# Mutating a minibinder against a Klebsiella pneumoniae GGDEF domain-containing protein

Target sequence: DLLRLSGMLLTVVGVYKIIERINLLYVDARSQSLKDELTQLPNRRFFIDTIREKSGHALGLMILDIDFFKKINDSWGHLVGDEVLFSLGKQLAKLTSEQVQPARIGGEAFAIIVDGLSE

Starting binder: MLEETFERVLEIADEYVRRFNGDSDDDDDPEFRIHVILSSGRRATRFTFTNPEEARDSFAEILRQ

Predicted structure:
Amino acid sequence: DLLRLSGMLLTVVGVYKIIERINLLYVDARSQSLKDELTQLPNRRFFIDTIREKSGHALGLMILDIDFFKKINDSWGHLVGDEVLFSLGKQLAKLTSEQVQPARIGGEAFAIIVDGLSE
Amino acid sequence: MLEETFERVLEIADEYVRRFNGDSDDDDDPEFRIHVILSSGRRATRFTFTNPEEARDSFAEILRQ
């Protein structure tokens, strides 16, 4: 039971650490823009603001991370890597609704916020 | 909504894994991983998927709780 509780705590800590690391990456460097230049998805700032605004809501948070993305760039070049990110961003953008907000939160990381888990 | 959205994300991820990996039979190939973190008050659960069918089964189990 302690191992299960520790595993659950690590999961919660993991989410907080992801959010905390994003916050520590400089609010001052600030974007007045809330969109990612490459994919046109909402950016990391929008993601943080949205989670904060929806505090207390039943949220689903999905993080999509491409393993070995550096290997993709090394094997096929940065243009192919950018095309993958651009194309993936366009597909994720199609999910956008009042309750679903995709975002690009890192170089190879995307997140999808879903509000209203009880539905 | 969450379940529907998760399925669509899995479909997108699976399509890109196949497109990028092609017909490779090696475990070393690049792959998408999906980390789903469900947060509702007192509960937060994280799981990682590289197999769409297992992801669907695990996700359904989480929703039942």
């Amino acid at each position: 039971d302690l191992l299960r509780l520790s595993g659950m705590l690590l999961t919660v800590v993991g989410v907080y650490k992801i959010i905390e690391r994003i916050n520590l990456l400089y609010v001052d460097a600030r974007s007045q823009s809330l969109k990612d230049e490459l994919t046109q998805l909402p950016n990391r700032r929008f993601f943080i603001d949205t989670i904060r605004e929806k505090s207390g809501h039943a949220l689903g948070l999905m993080i999509l991370d491409i393993d070995f993305f550096k290997k993709i760039n090394d094997s096929w070049g940065h243009l192919v890597g950018d095309e993958v990110l651009f194309s993936l961003g366009k597909q994720l953008a199609k999910l956008t609704s009042e309750q679903v907000q995709p975002a690009r939160i890192g170089g190879e990381a995307f997140a999808i916020i879903v509000d209203g888990l009880s539905e | 909504m969450l379940e529907e959205t998760f399925e669509r994300v899995l479909e997108i991820a699976d399509e890109y894994v196949r497109r990028f990996n092609g017909d490779s039979d090696d475990d070393d190939d690049p792959e998408f991983r999906i980390h789903v973190i469900l947060s509702s008050g007192r509960r937060a659960t994280r799981f990682t998927f590289t197999n769409p069918e297992e992801a669907r089964d695990s996700f359904a189990e989480i929703l039942r709780q």

All structures here were modelled, and every binding outcome is a prediction drawn from the modelled interface, not a measurement.

## 1. Leu2→Asp + Val9→Tyr

In the binder's first helix, Leu2 lay against target Gly60, Met62, Val114 and Leu117, and Val9 against target Met62 and Ile112. Predicted binding was reduced, so the starting binder remained the working design. The variant could not be placed reliably. A charge and a bulky ring probably suited this greasy surface poorly, though neither was tested alone.

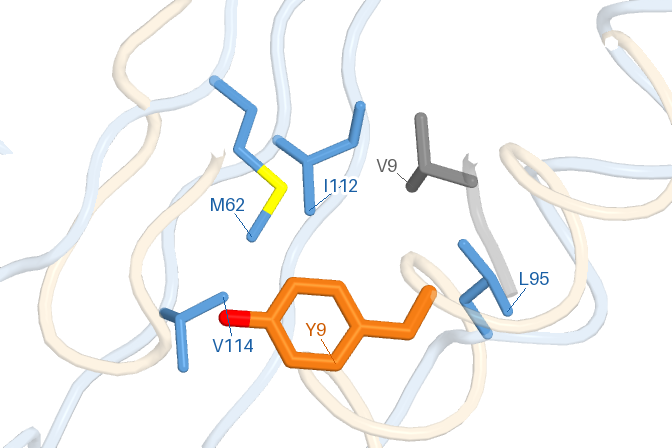
Val9→Tyr overlaid on the earlier pose, with the old side chain gray, the new one orange, and target Met62, Leu95, Ile112 and Val114 blue. Here and below, any dashes link polar atoms that lie close in one sampled model; the text counts only contacts that most of the models share.

## 2. Pro30→Met

Pro30, in the loop before the binder's first strand, touched target Phe68. The mutation was predicted to strengthen binding greatly and was kept. Met30 reached target Ile66 instead, while binder Phe6 gained target Gly60 and Leu61. A flexible hydrophobic side chain may have fitted better, and removing proline may have relaxed the backbone.

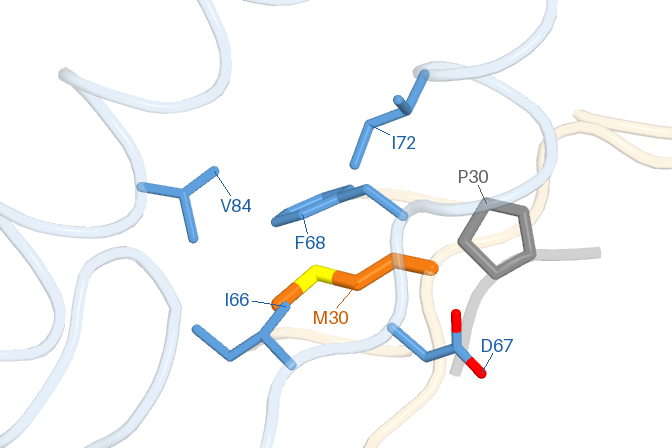
Pro30→Met beside target Ile66, Phe68 and Ile72.

## 3. Val36→Ile

Val36, on the binder strand, only grazed target Leu61 and Met62. By the model, the variant was less likely to bind, and it was dropped. Ile36 made fuller contact with target Met62, so the contacts did not explain the loss.

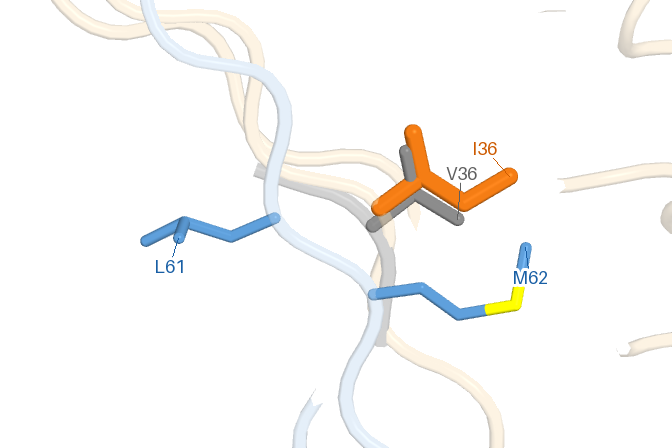
Val36→Ile near target Leu61 and Met62.

## 4. Phe6→Ile

The binder's helical Phe6 covered target Gly60, Leu61, Met62 and Val114. Predicted binding was sharply reduced, and Phe6 stayed. Ile6 kept only Met62, and binder Val9 lost target Leu92 and Ile112. Isoleucine branches close to the backbone, which may have disturbed how the helix sat.

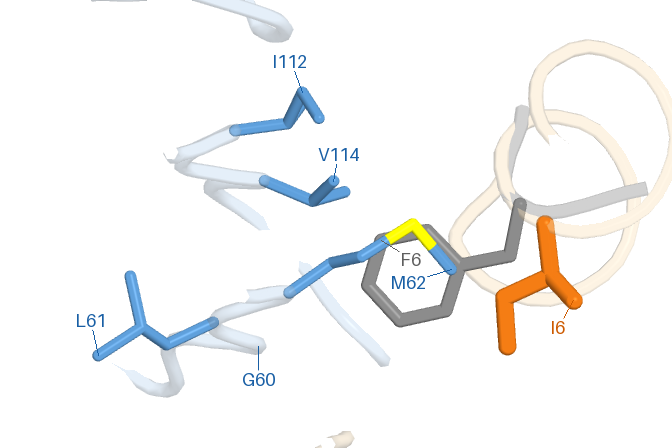
Phe6→Ile with target Gly60, Leu61, Met62 and Val114.

## 5. Glu31→Gln + Ile34→Val + Ile37→Leu

Along the binder strand, Glu31 paired its backbone with the like-charged target Asp67, Ile34 touched target Met62 and Leu64, and Ile37 held target Leu61 by backbone and side chain. The set was predicted to weaken binding and was discarded. Gln31 gained target Phe68, but Val34 made only glancing contact and Leu37 kept just the backbone bond. Lost hydrophobic packing plausibly outweighed any relief of repulsion.

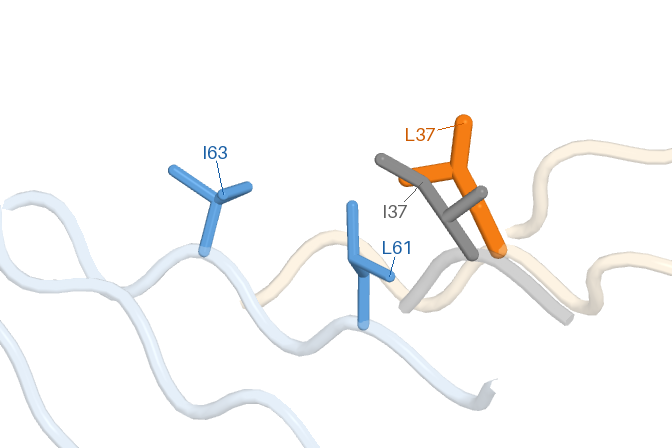
Ile37→Leu beside target Leu61 and Ile63.

## 6. Arg33→Lys + Ser40→Arg

On the same strand, Arg33 formed a backbone bond to target Asp65 and a salt bridge to Asp67, while Ser40 skimmed target Ala58. Predicted binding improved, and both mutations entered the working design. Lys33 kept the backbone bond but lost the bridge, Arg40 only brushed target His57 and Ala58, and binder Leu2 gained target Gly60. These changes offered no clear explanation.

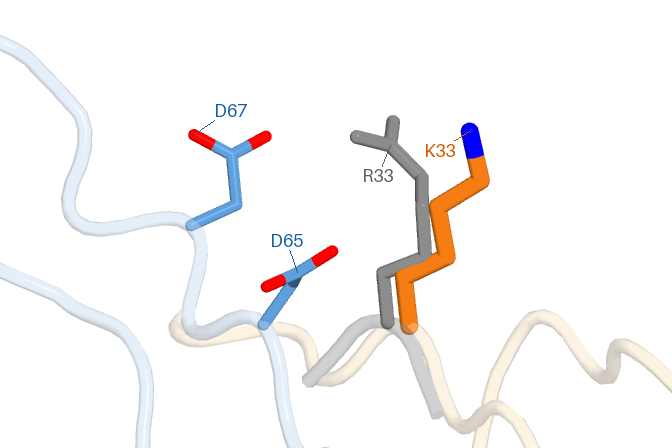
Arg33→Lys near target Asp65 and Asp67.

## 7. Phe6→Leu + Tyr16→Val + Ser39→Arg

Binder Phe6 covered the patch around target Met62. Further along the helix, Tyr16 hydrogen-bonded to target Ser87 and touched Leu88 and Gln91, while the strand's Ser39 paired with the backbone of target Leu59. The model rated this variant more likely to bind, and all three mutations were carried forward.

Leu6 retained only target Met62, and Val16 only target Leu88, but binder Arg19 now bonded to Ser87 and binder Ile12 reached target Leu92 and Leu95. Arg39 added packing against target Leu59 and a hydrogen bond to the target's Lys54 backbone. Either a resettled helix or arginine's reach could have helped.

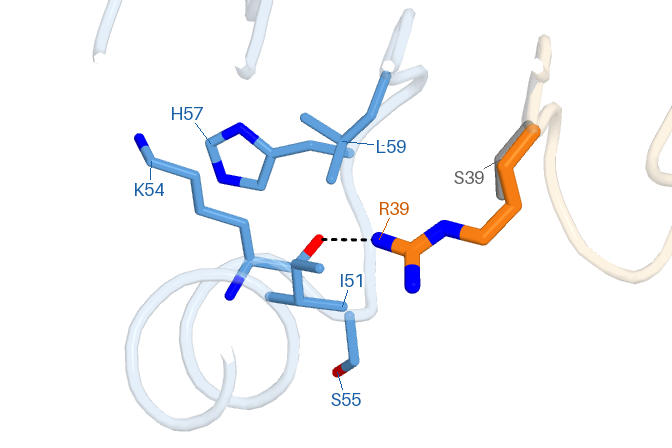
Ser39→Arg with target Lys54, His57 and Leu59.

## 8. Ile12→Pro + Asp28→Trp

The binder's helical Ile12 touched target Gln91, Leu92 and Leu95, and its loop residue Asp28 formed a salt bridge with target Lys71. The variant was far less likely to bind, by the model, and was set aside. Pro12 kept only Gln91. Trp28 touched target Lys71, Ile72 and Trp76 but could not form the bridge. Proline's tendency to break helices probably added to these losses.

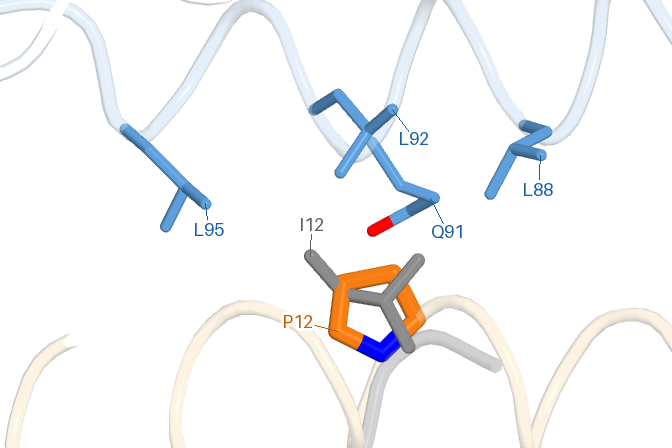
Ile12→Pro facing target Gln91, Leu92 and Leu95.

## 9. Glu31→Arg

Binder Glu31 shared a backbone hydrogen bond with target Asp67. Predicted binding was essentially unchanged, so the working design kept Glu31. Arg31 added a salt bridge to Asp67 and contact with target Phe68, and binder His35 bonded to target Asp65. The cost of stripping water from these polar groups may have cancelled the benefit.

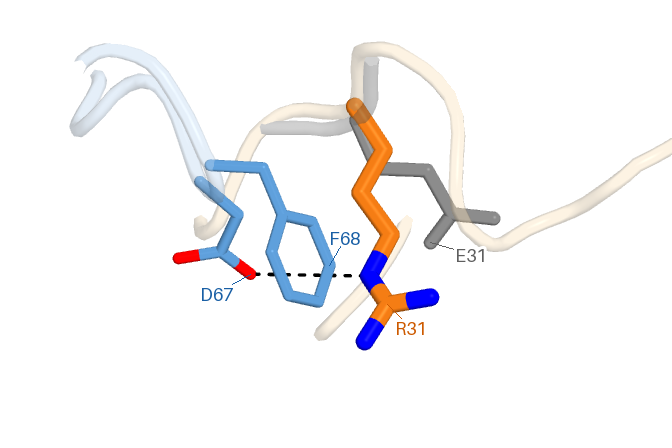
Glu31→Arg beside target Asp67 and Phe68.

## 10. Leu6→Phe + Phe20→Ala + Arg39→Phe

In the binder helix, Leu6 touched target Met62, and Phe20 target Glu83, Val84 and Ser87. Binder Arg39 engaged target Lys54 and Leu59. Together the mutations reduced predicted binding, and none was kept. Phe6 regained its broad footprint and Phe39 reached target Leu61, but the Lys54 bond vanished and Ala20 scarcely reached Val84. Those losses may have dominated.

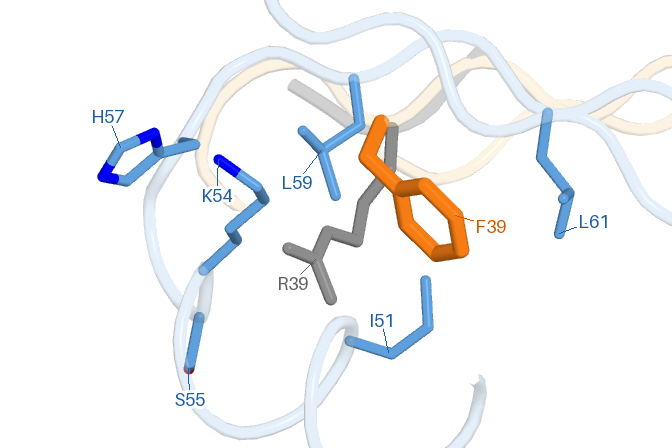
Arg39→Phe near target Lys54, Leu59 and Leu61.

## 11. Leu6→Phe + Arg8→Lys + Phe20→Ile

Along the binder helix, Leu6 met target Met62, Arg8 met target Leu95, and Phe20 met target Glu83, Val84 and Ser87. Weaker binding was predicted, leaving the working design as it was. Phe6 spread further and Lys8 still touched Leu95, but Ile20 kept only Val84. The smaller footprint at position 20 was one possible cause.

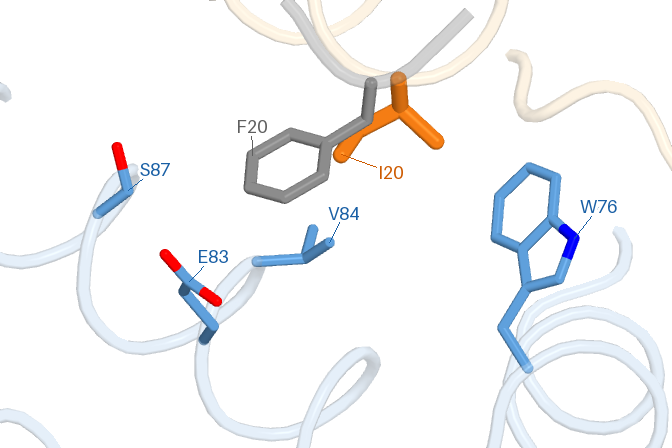
Phe20→Ile with target Glu83, Val84 and Ser87.

## 12. Val16→Asn + Glu31→Arg

Binder Val16 rested against target Leu88, and Glu31 paired with the backbone of target Asp67. The pair improved predicted binding and was adopted. Asn16 hydrogen-bonded to target Gln91, Arg31 kept the backbone bond without a salt bridge, and binder His35 bonded to target Asp65. Since Arg31 alone had been neutral, Asn16 probably made the difference, perhaps by giving Gln91 a polar partner.

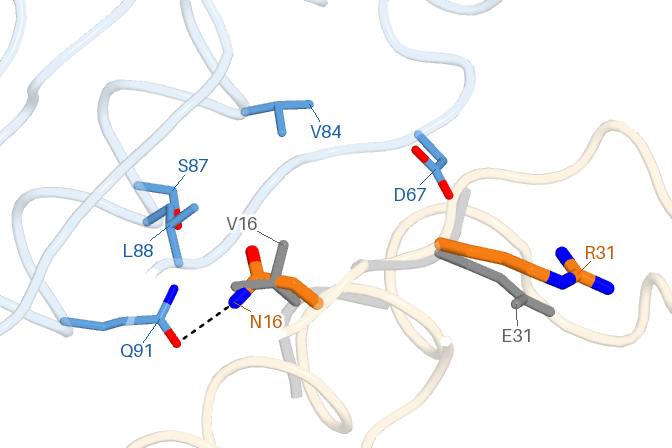
Val16→Asn + Glu31→Arg with target Asp67, Leu88 and Gln91.

## 13. Asn16→Val + Ile37→Thr

Binder Asn16 bonded to target Gln91, and Ile37 held target Leu61. The model predicted much weaker binding, and both mutations were dropped. The pose shifted: Val16 returned to target Leu88, Thr37 paired with target Ile63, and binder Asp28 lost target Lys71. Losing a hydrophobic anchor may have let the strand slip.

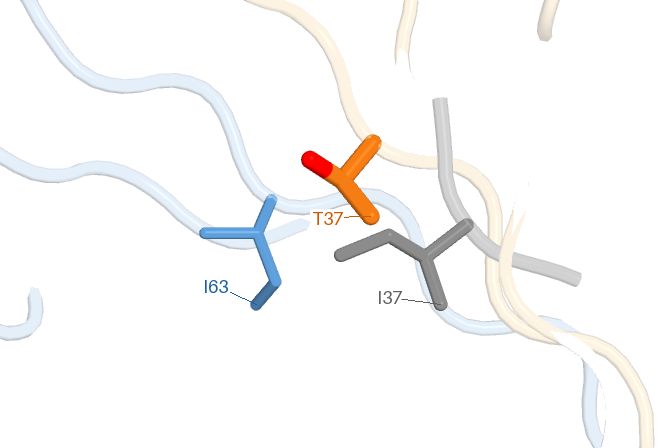
Ile37→Thr near target Ile63, with the old binder overlaid on the new pose.

## 14. Leu2→Thr + Leu6→Phe

Early in the binder helix, Leu2 touched target Leu117 and Leu6 touched target Met62. Predicted binding was reduced, so both leucines stayed. Both new residues reached target Val114, and Phe6 also met target Gly60 and Leu61, yet binder Arg40 lost its bond to the backbone of target Ser118. That loss, or polar threonine on a greasy patch, may have been responsible.

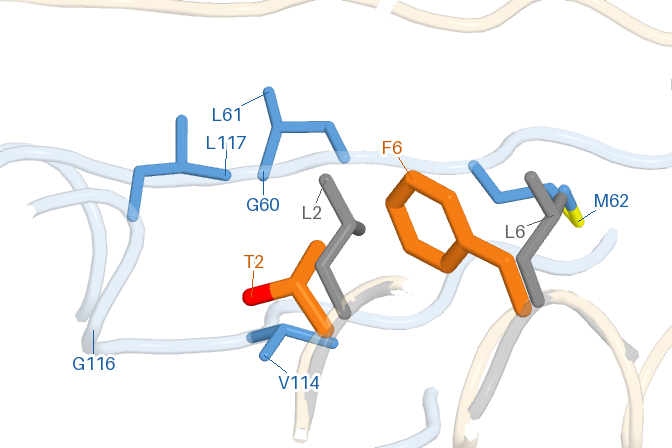
Leu2→Thr + Leu6→Phe beside target Met62, Val114 and Leu117.

## 15. Ile37→Thr

Binder Ile37 lay against target Leu61 and hydrogen-bonded to its backbone. This mutation alone was predicted to weaken binding greatly and was not kept. Thr37 lost the bond and merely brushed target Leu61, Met62 and Ile63. The nonpolar side chain seemed to support the strand pairing, which could also explain much of variant 13.

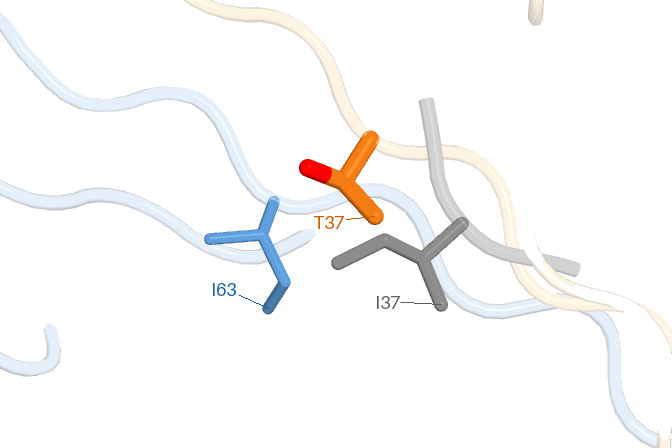
Ile37→Thr and target Ile63, with the previous binder superimposed on the new pose.

## 16. Phe32→His + Ile37→Val

On the binder strand, Phe32 contacted target Ile66 and Leu88, and Ile37 contacted target Leu61. By the model, binding became far less likely, and the variant was discarded. His32 traded Leu88 for target Leu64, Val37 kept only its backbone bond, and binder Asn16 lost its bond to target Gln91. A more polar ring and a shorter side chain could both have contributed.

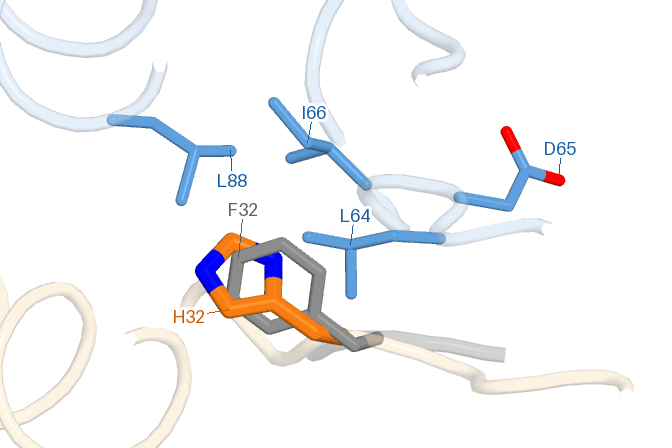
Phe32→His among target Leu64, Ile66 and Leu88.

## What this target wants from a binder

Variant 12 was the best design, with predicted binding greatly improved over the start. It carried Phe6→Leu + Tyr16→Asn + Pro30→Met + Glu31→Arg + Arg33→Lys + Ser39→Arg + Ser40→Arg.

Final binder: MLEETLERVLEIADENVRRFNGDSDDDDDMRFKIHVILRRGRRATRFTFTNPEEARDSFAEILRQ

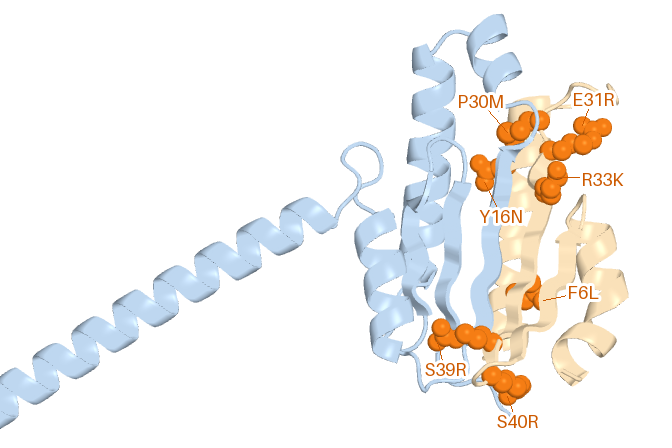
The final complex, with the target pale blue, the binder pale orange, and side chains that differ from the start as orange spheres.

The predictions favored a binder strand paired through positions 31, 33, 35, 37 and 39 with the target's backbone from Asp67 to Leu59. The clearest side-chain preferences were hydrophobic: binder Ile37 against target Leu61, and binder Met30 against target Ile66 and Ile72. Binder Phe32 and Ile34, and the long, hydrogen-bonding Arg39 and Arg40, were supported only by combined mutations.

On the binder helix, the favored designs had nonpolar residues at 2, 6, 9, 12 and 20, covering the target's surface from Leu117 and Met62 to Leu92 and Val84. A small polar residue at 16 appeared to suit target Gln91.

The predictions argued against Thr37, Ile6 and Ile36 in the binder and, less directly, against a helix proline, polar residues at 2 and smaller side chains at 20. Extra contacts alone were a poor guide, as even a new salt bridge to target Asp67 left predicted binding about the same.